User: My target is an RTX toxin-activating lysine-acyltransferase from Rhodanobacteraceae, possibly just one domain: MSDDNYYLQLGWAATAMMKSDLYCRYPVACLDLWIRPAIQLGQIRFFFDRAGGLRGYVTWAFLSAEGEHRLLNDPEVILHLSEWNEGNRLWLLDFVVLGEKPRRRIRETMHLFACVDKAKSLRRDADGRVRKVTVWKHRHFPAP

My starting nanobody is: EVQLVESGGGLVQAGGSLRLSCVASGITVSDSNLAWYRQPPGNERDWVATINYGLTNYADSVKGRFTVSRDNAKNTLYLQMNSLEPEDTATYYCWDAFNAIWGQGTLVTVSS

Predicted complex (target, then binder):
Amino acid sequence: MSDDNYYLQLGWAATAMMKSDLYCRYPVACLDLWIRPAIQLGQIRFFFDRAGGLRGYVTWAFLSAEGEHRLLNDPEVILHLSEWNEGNRLWLLDFVVLGEKPRRRIRETMHLFACVDKAKSLRRDADGRVRKVTVWKHRHFPAP
Amino acid sequence: EVQLVESGGGLVQAGGSLRLSCVASGITVSDSNLAWYRQPPGNERDWVATINYGLTNYADSVKGRFTVSRDNAKNTLYLQMNSLEPEDTATYYCWDAFNAIWGQGTLVTVSS
Repeated sequence: MSDDNYYLQLGWAATAMMKSDLYCRYPVACLDLWIRPAIQLGQIRFFFDRAGGLRGYVTWAFLSAEGEHRLLNDPEVILHLSEWNEGNRLWLLDFVVLGEKPRRRIRETMHLFACVDKAKSLRRDADGRVRKVTVWKHRHFPAP
Repeated sequence: EVQLVESGGGLVQAGGSLRLSCVASGITVSDSNLAWYRQPPGNERDWVATINYGLTNYADSVKGRFTVSRDNAKNTLYLQMNSLEPEDTATYYCWDAFNAIWGQGTLVTVSS
């Protein structure tokens, strides 16, 4: 049933968040605000090890200039479902990697977006203000 | 160049069925996260269904009536629409979540 597939993915995301030092402190409402839209829109990818164990996930959006401005300047930003794919500015919204170096998963992630030059991600401080913006370009992660 | 081309739209009576196709080029359907959206006349584009590695999700308004499937040999995504109602009238779009690519759309009109 399609609802079962949704709850399976939600369970994977929640499990990864619980095991993350950063994400485990987020309110449970973040599942509805940030994970549910990603699952519905198909803008989420889960990482698994060779034994099938969950190793994390990534979510993304293609933002308009206005959506990007809000993401960068509003510490309490909530993206409306329609904003997740309004533009062509690729942002990695959540990136969770458990118990391994993130470089492999960054490479895998960049290869998902073969038709886009670059992706951006951010880190926020405890007050929700943007602390760092990282630009990820394909030339930094060549194919094996 | 990535392209998505929808087809199969048309006029159908309420209660009827229709199958939409989305033929992809420049990507491999089995490796992509693909979705169907629809835009009713004069309204915003609404999410209909998504397929992600064989996992499917449906909007509440279409659950039990619509089914997403794919044919990897033809690099094609399908939307099977059953028990159609006049409120299903819309232009239906295929969308690729990795490349932010929309198809051109195919019009479905459901008459009472």

Where does it sit?

Advisor: CDR2 lies near the target's N-terminal helix and Arg45. Residues from CDR1, CDR2 and the framework meet target residues 40 to 44, while CDR3 reaches Trp60, Phe62 and residues 112 to 115. Numbering is sequential along each chain, not by an antibody scheme. All structures and binding outcomes here are computed, not measured.

User: Take each mutation as made on the incumbent, the best design so far. Would you expect Leu55Phe to help the nanobody engage the target?

Advisor: No, predicted engagement seems unaffected. In CDR2, Phe55 keeps leucine's contacts with the target's Asn5 and Gln9 and adds Met1, but binder Asn33 loses its hydrogen bond to target Ile44. The starting design stays.

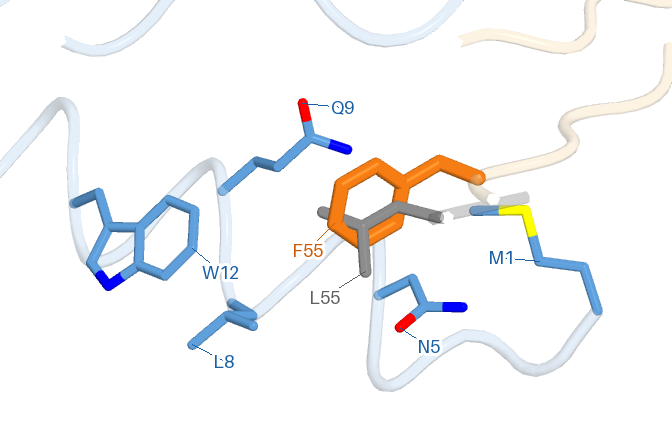
Leu55Phe near target Met1, Asn5 and Gln9, with the old side chain gray, the new one orange and target residues blue. In every panel, a dashed line is a polar contact in that particular model; only those that persist from model to model count as bonds in the text.

User: Predict the outcome of Thr50Leu on complex formation.

Advisor: It is predicted to be strongly disfavoured. Thr50 in CDR2 hydrogen-bonds to the backbone of target Gln40 and rests against Leu41. Leucine is larger and lacks a hydroxyl, which may be why no reliable complex emerges.

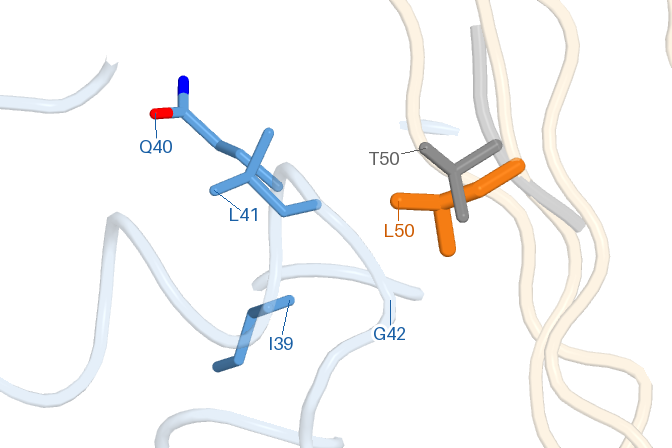
Thr50Leu with target Gln40 and Leu41.

User: I was wondering whether Tyr53His makes it a weaker binder.

Advisor: Not weaker; much stronger, in the prediction. Tyr53 in CDR2 touches and hydrogen-bonds to target Arg45, whereas histidine makes no steady contact. However, binder Thr56 and Tyr58 gain hydrogen bonds to target residues 3 to 5. Perhaps a smaller side chain lets the loop settle there. This variant becomes the incumbent.

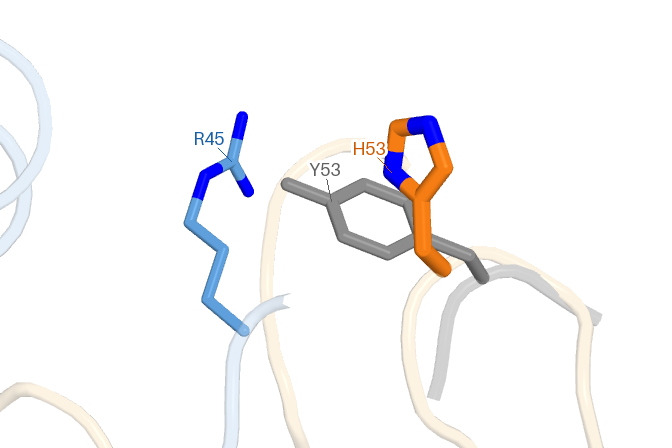
Tyr53His with target Arg45.

User: Does Asn33Ser strengthen its hold?

Advisor: Yes, it is predicted to. Asn33 in CDR1 hydrogen-bonds to the backbone of target Gly42 and Ile44, and serine keeps only the Gly42 bond. Binder Asn52 now meets Gly42 and Asn57 meets Ile39, suggesting that the shorter side chain allows a closer fit. Ser33 joins His53 in the incumbent.

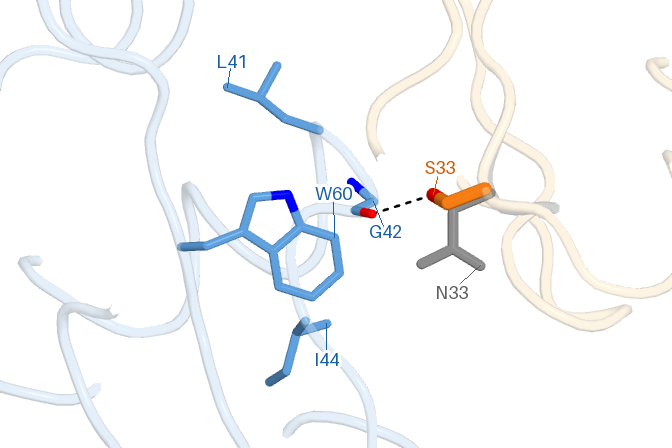
Asn33Ser with target Gly42 and Ile44.

User: Would you expect Ala97Met to help?

Advisor: No, it should greatly hinder engagement. Ala97 in CDR3 hydrogen-bonds through its backbone to target Trp60. With methionine the model finds no convincing placement, probably because that close approach leaves little room.

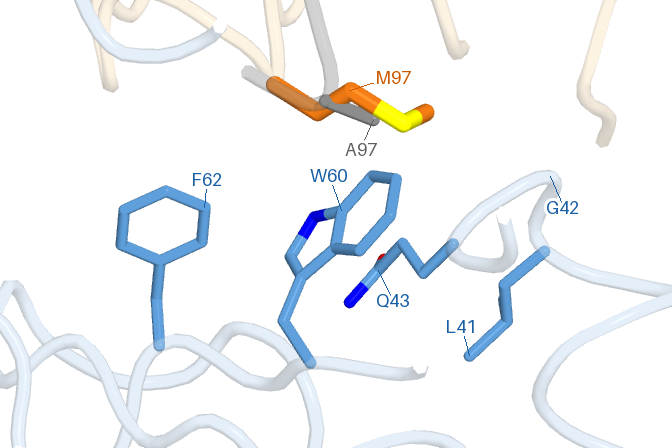
Ala97Met with target Gln43, Trp60 and Phe62.

User: Predict the outcome of Leu55Phe on the present incumbent.

Advisor: Complex formation is predicted to be disfavoured. Leu55 by now touches target Trp12 as well as Asn5 and Gln9. Phenylalanine adds Leu8, but neighbouring binder Thr56 loses its hydrogen bonds to Asp3 and Asn5. The ring may disturb contacts that the starting design never had.

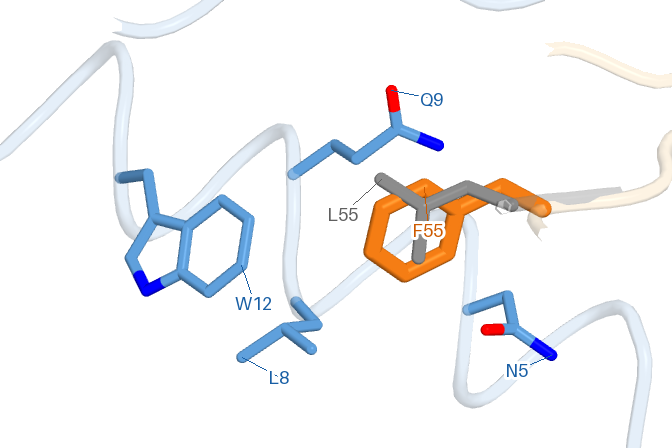
Leu55Phe with target Asn5, Leu8, Gln9 and Trp12.

User: Does Ala97Tyr make it a weaker binder?

Advisor: Yes, a far weaker one is predicted. No dependable arrangement replaces the one that bonds Ala97 to target Trp60. As with methionine, crowding is the likely cause.

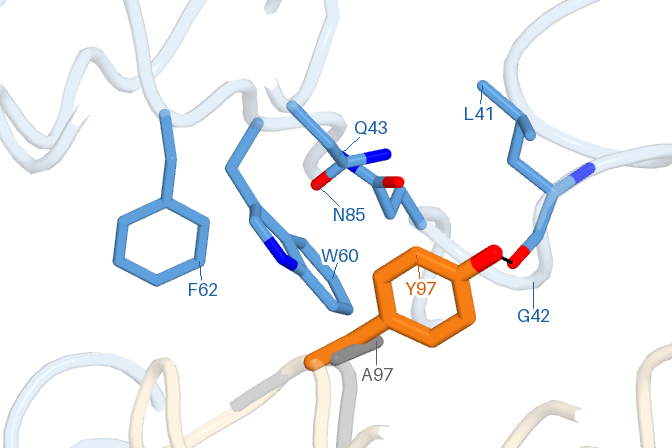
Ala97Tyr with target Gln43, Trp60 and Asn85.

User: Does Leu55Ser strengthen its hold?

Advisor: No, predicted binding gets weaker. Serine retains target Asn5 but loses Gln9 and Trp12, and binder Trp47 and Thr56 lose hydrogen bonds. It seems too small and polar to cover this face of the helix.

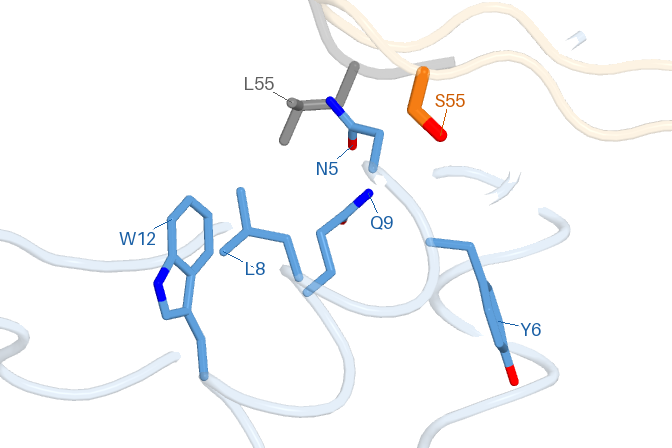
Leu55Ser with target Asn5, Gln9 and Trp12.

User: Would you expect Leu55Glu to help?

Advisor: No, it should hinder engagement badly. Glutamate hydrogen-bonds to target Gln9 but gives up Trp12, and binder Trp47, Asn52 and Thr56 lose hydrogen bonds to the target backbone. Binder Glu44 also ends up near the like-charged target Glu86. A carboxylate appears a poor substitute for leucine's nonpolar surface, so Leu55 stays.

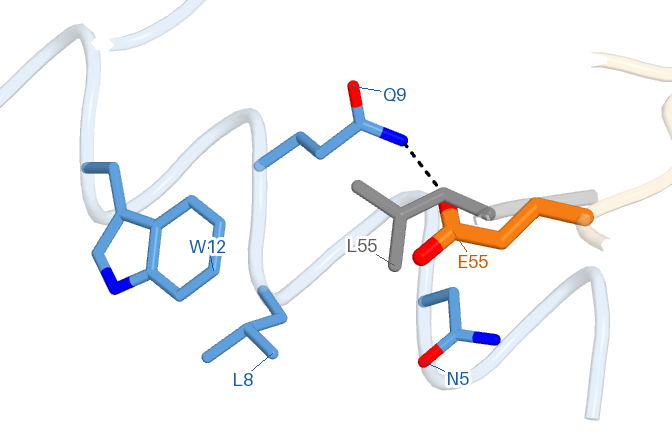
Leu55Glu with target Asn5, Gln9 and Trp12.

User: Predict the outcome of His53Asp.

Advisor: Complex formation is predicted to be favoured. Histidine only grazes target Arg45, while aspartate sits against it. Binder Asp31 and Asn52 gain hydrogen bonds to that arginine and Phe98 touches it, although Asn57 loses contacts. Opposite charges could help, but no salt bridge appears, so the benefit may come from making room. The incumbent now carries Ser33 and Asp53.

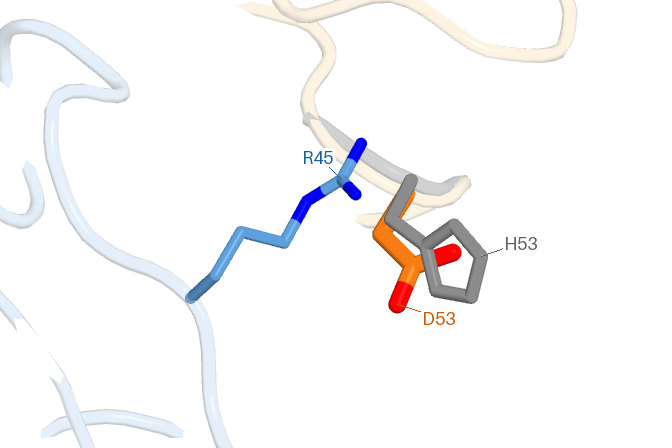
His53Asp with target Arg45.

User: I was wondering whether Phe98Gly weakens binding.

Advisor: Yes, the model gives a weaker binder. Phe98 in CDR3 lies against target Arg45, Trp60, Leu112 and Phe113. Glycine merely brushes this largely hydrophobic patch, presumably leaving it poorly covered.

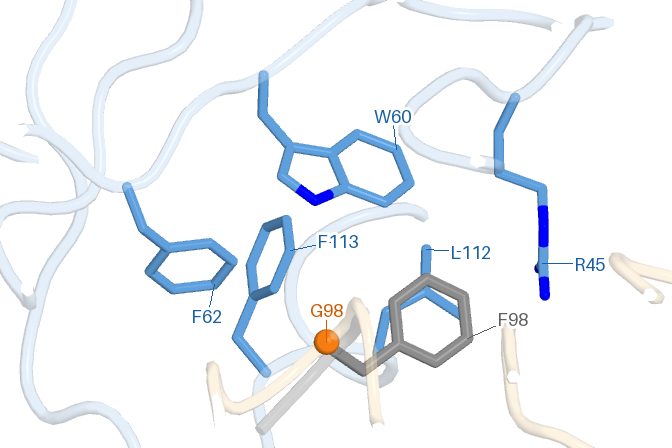
Phe98Gly with target Arg45, Trp60, Leu112 and Phe113.

User: Does Phe98Leu strengthen its hold?

Advisor: No, predicted binding stays roughly where it was. Leucine loses target Arg45 and Leu112 but keeps Trp60 and Phe113, so hydrophobic bulk seems to matter more than aromaticity. The incumbent keeps Phe98.

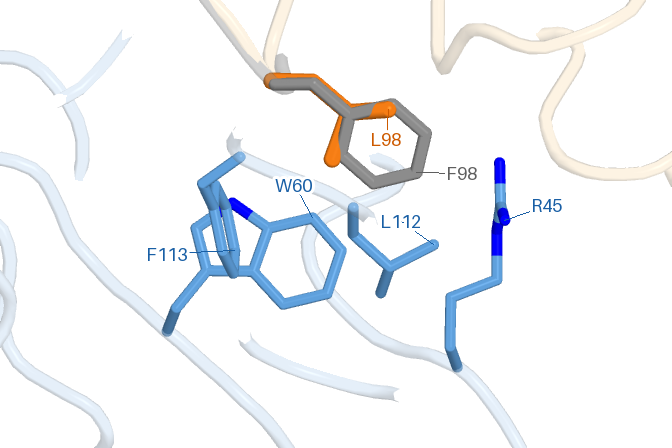
Phe98Leu with target Trp60 and Phe113.

User: Would you expect Asn57His to help?

Advisor: No, modelled engagement is about the same. At this CDR2 position, histidine preserves the contact with target Tyr6 and the hydrogen bond to Gln9, and adds Asn5 and Ile39. Binder Thr56 loses hydrogen bonds, perhaps cancelling the gain. Asn57 stays.

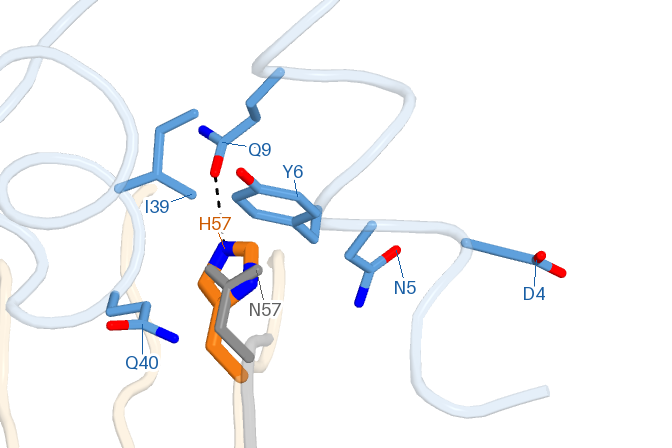
Asn57His with target Asn5, Tyr6, Gln9 and Ile39.

User: Predict the outcome of Ala97Tyr now that Asp53 is present.

Advisor: Complex formation is predicted to be heavily disfavoured. Tyrosine does find a place, against target Leu41, Gln43 and Asn85, but the backbone bond to Trp60 disappears. Binder Tyr37 and Trp47 lose Leu41, and Tyr37 loses Asn85. The new ring apparently displaces these framework residues.

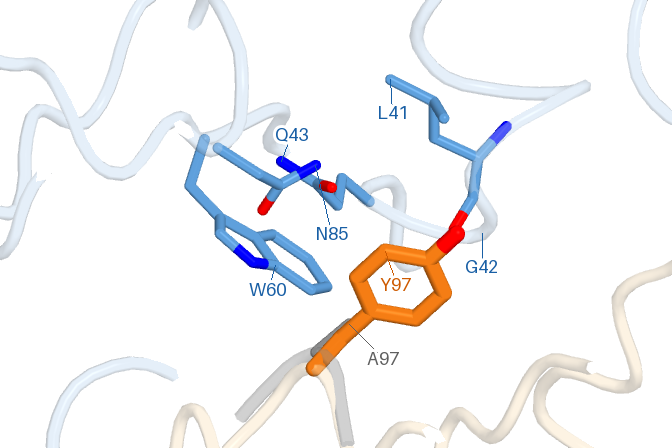
Ala97Tyr with target Leu41, Gln43, Trp60 and Asn85.

User: Does Thr50Phe make it a weaker binder?

Advisor: Yes, much weaker by prediction, with no trustworthy binding geometry. Like leucine, phenylalanine adds bulk and removes the hydroxyl suited to target Gln40's backbone. These variants cannot separate the two effects.

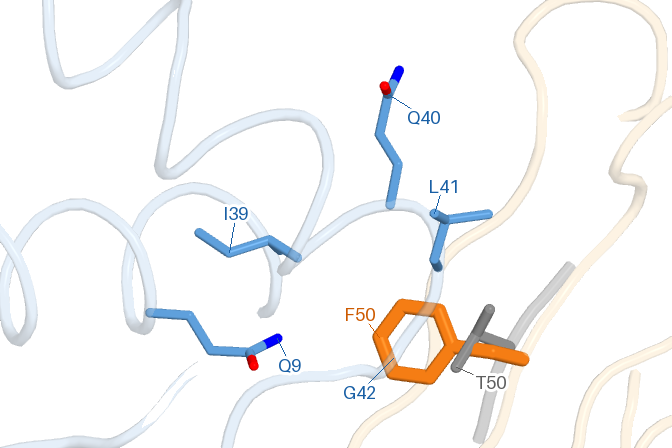
Thr50Phe with target Gln40 and Leu41.

User: Does Asp53Ser strengthen its hold?

Advisor: No, computed binding hardly changes. Serine only skims target Arg45, and binder Asp31 and Asn52 lose their hydrogen bonds to it. That suggests small size counts for more here than negative charge or those bonds. Asp53 stays.

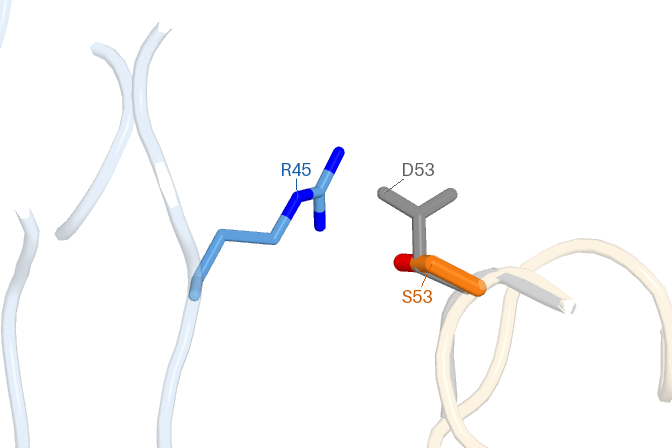
Asp53Ser with target Arg45.

User: Would you expect Ser32Thr to help?

Advisor: No, predicted engagement seems unaffected. Either side chain at this CDR1 position scarcely reaches target Arg45. Binder Asp31 and Asn99 lose hydrogen bonds, and the contacts do not explain why that costs so little. Ser32 stays.

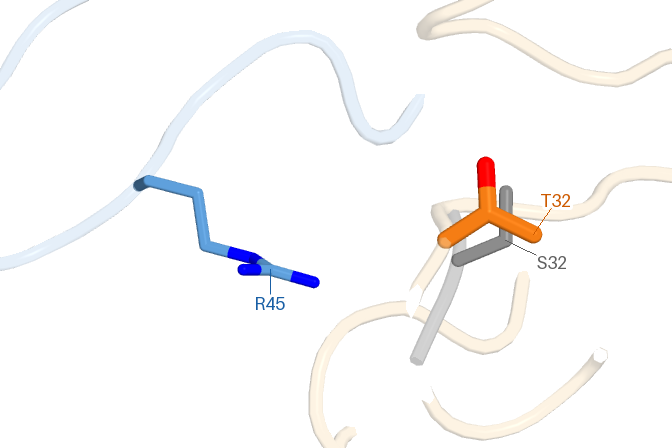
Ser32Thr with target Arg45.

User: Which design is best overall?

Advisor: Asn33Ser + Tyr53Asp, which has a confidently modelled interface and is predicted to bind far better than the starting design: EVQLVESGGGLVQAGGSLRLSCVASGITVSDSSLAWYRQPPGNERDWVATINDGLTNYADSVKGRFTVSRDNAKNTLYLQMNSLEPEDTATYYCWDAFNAIWGQGTLVTVSS

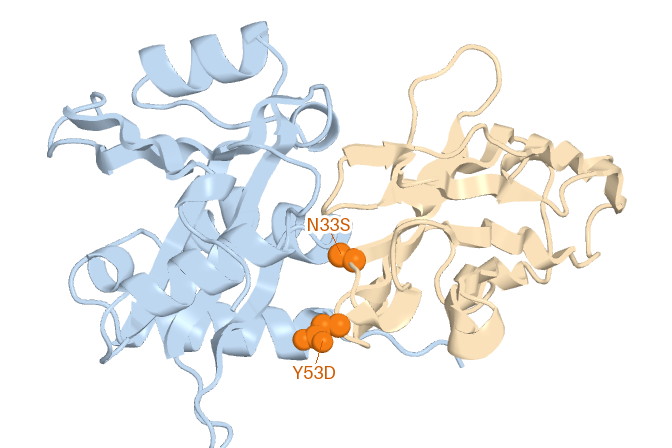
The final complex, with the target pale blue, the binder pale orange and the side chains changed from the start as orange spheres.

User: So what does this target want from a binder?

Advisor: The predictions favour small side chains where the binder comes close: Ser33 and Thr50 bonding to the backbone of target Gly42 and Gln40, and Ala97 beside Trp60. Near target Arg45, binder position 53 does best with aspartate or serine.

They also favour hydrophobic cover, with Leu55 against the target's N-terminal helix and phenylalanine or leucine at 98 against Trp60 and Phe113. Binder Thr56 and Tyr58 hold the target's N-terminal loop, and framework Tyr37 and Trp47 flank Leu41, though none of these is mutated directly.

The predictions argue most strongly against bulk at 50 or 97 and glutamate at 55. Tyrosine at 53, serine at 55 and glycine at 98 are also disfavoured, as is phenylalanine at 55 once Thr56 is engaged.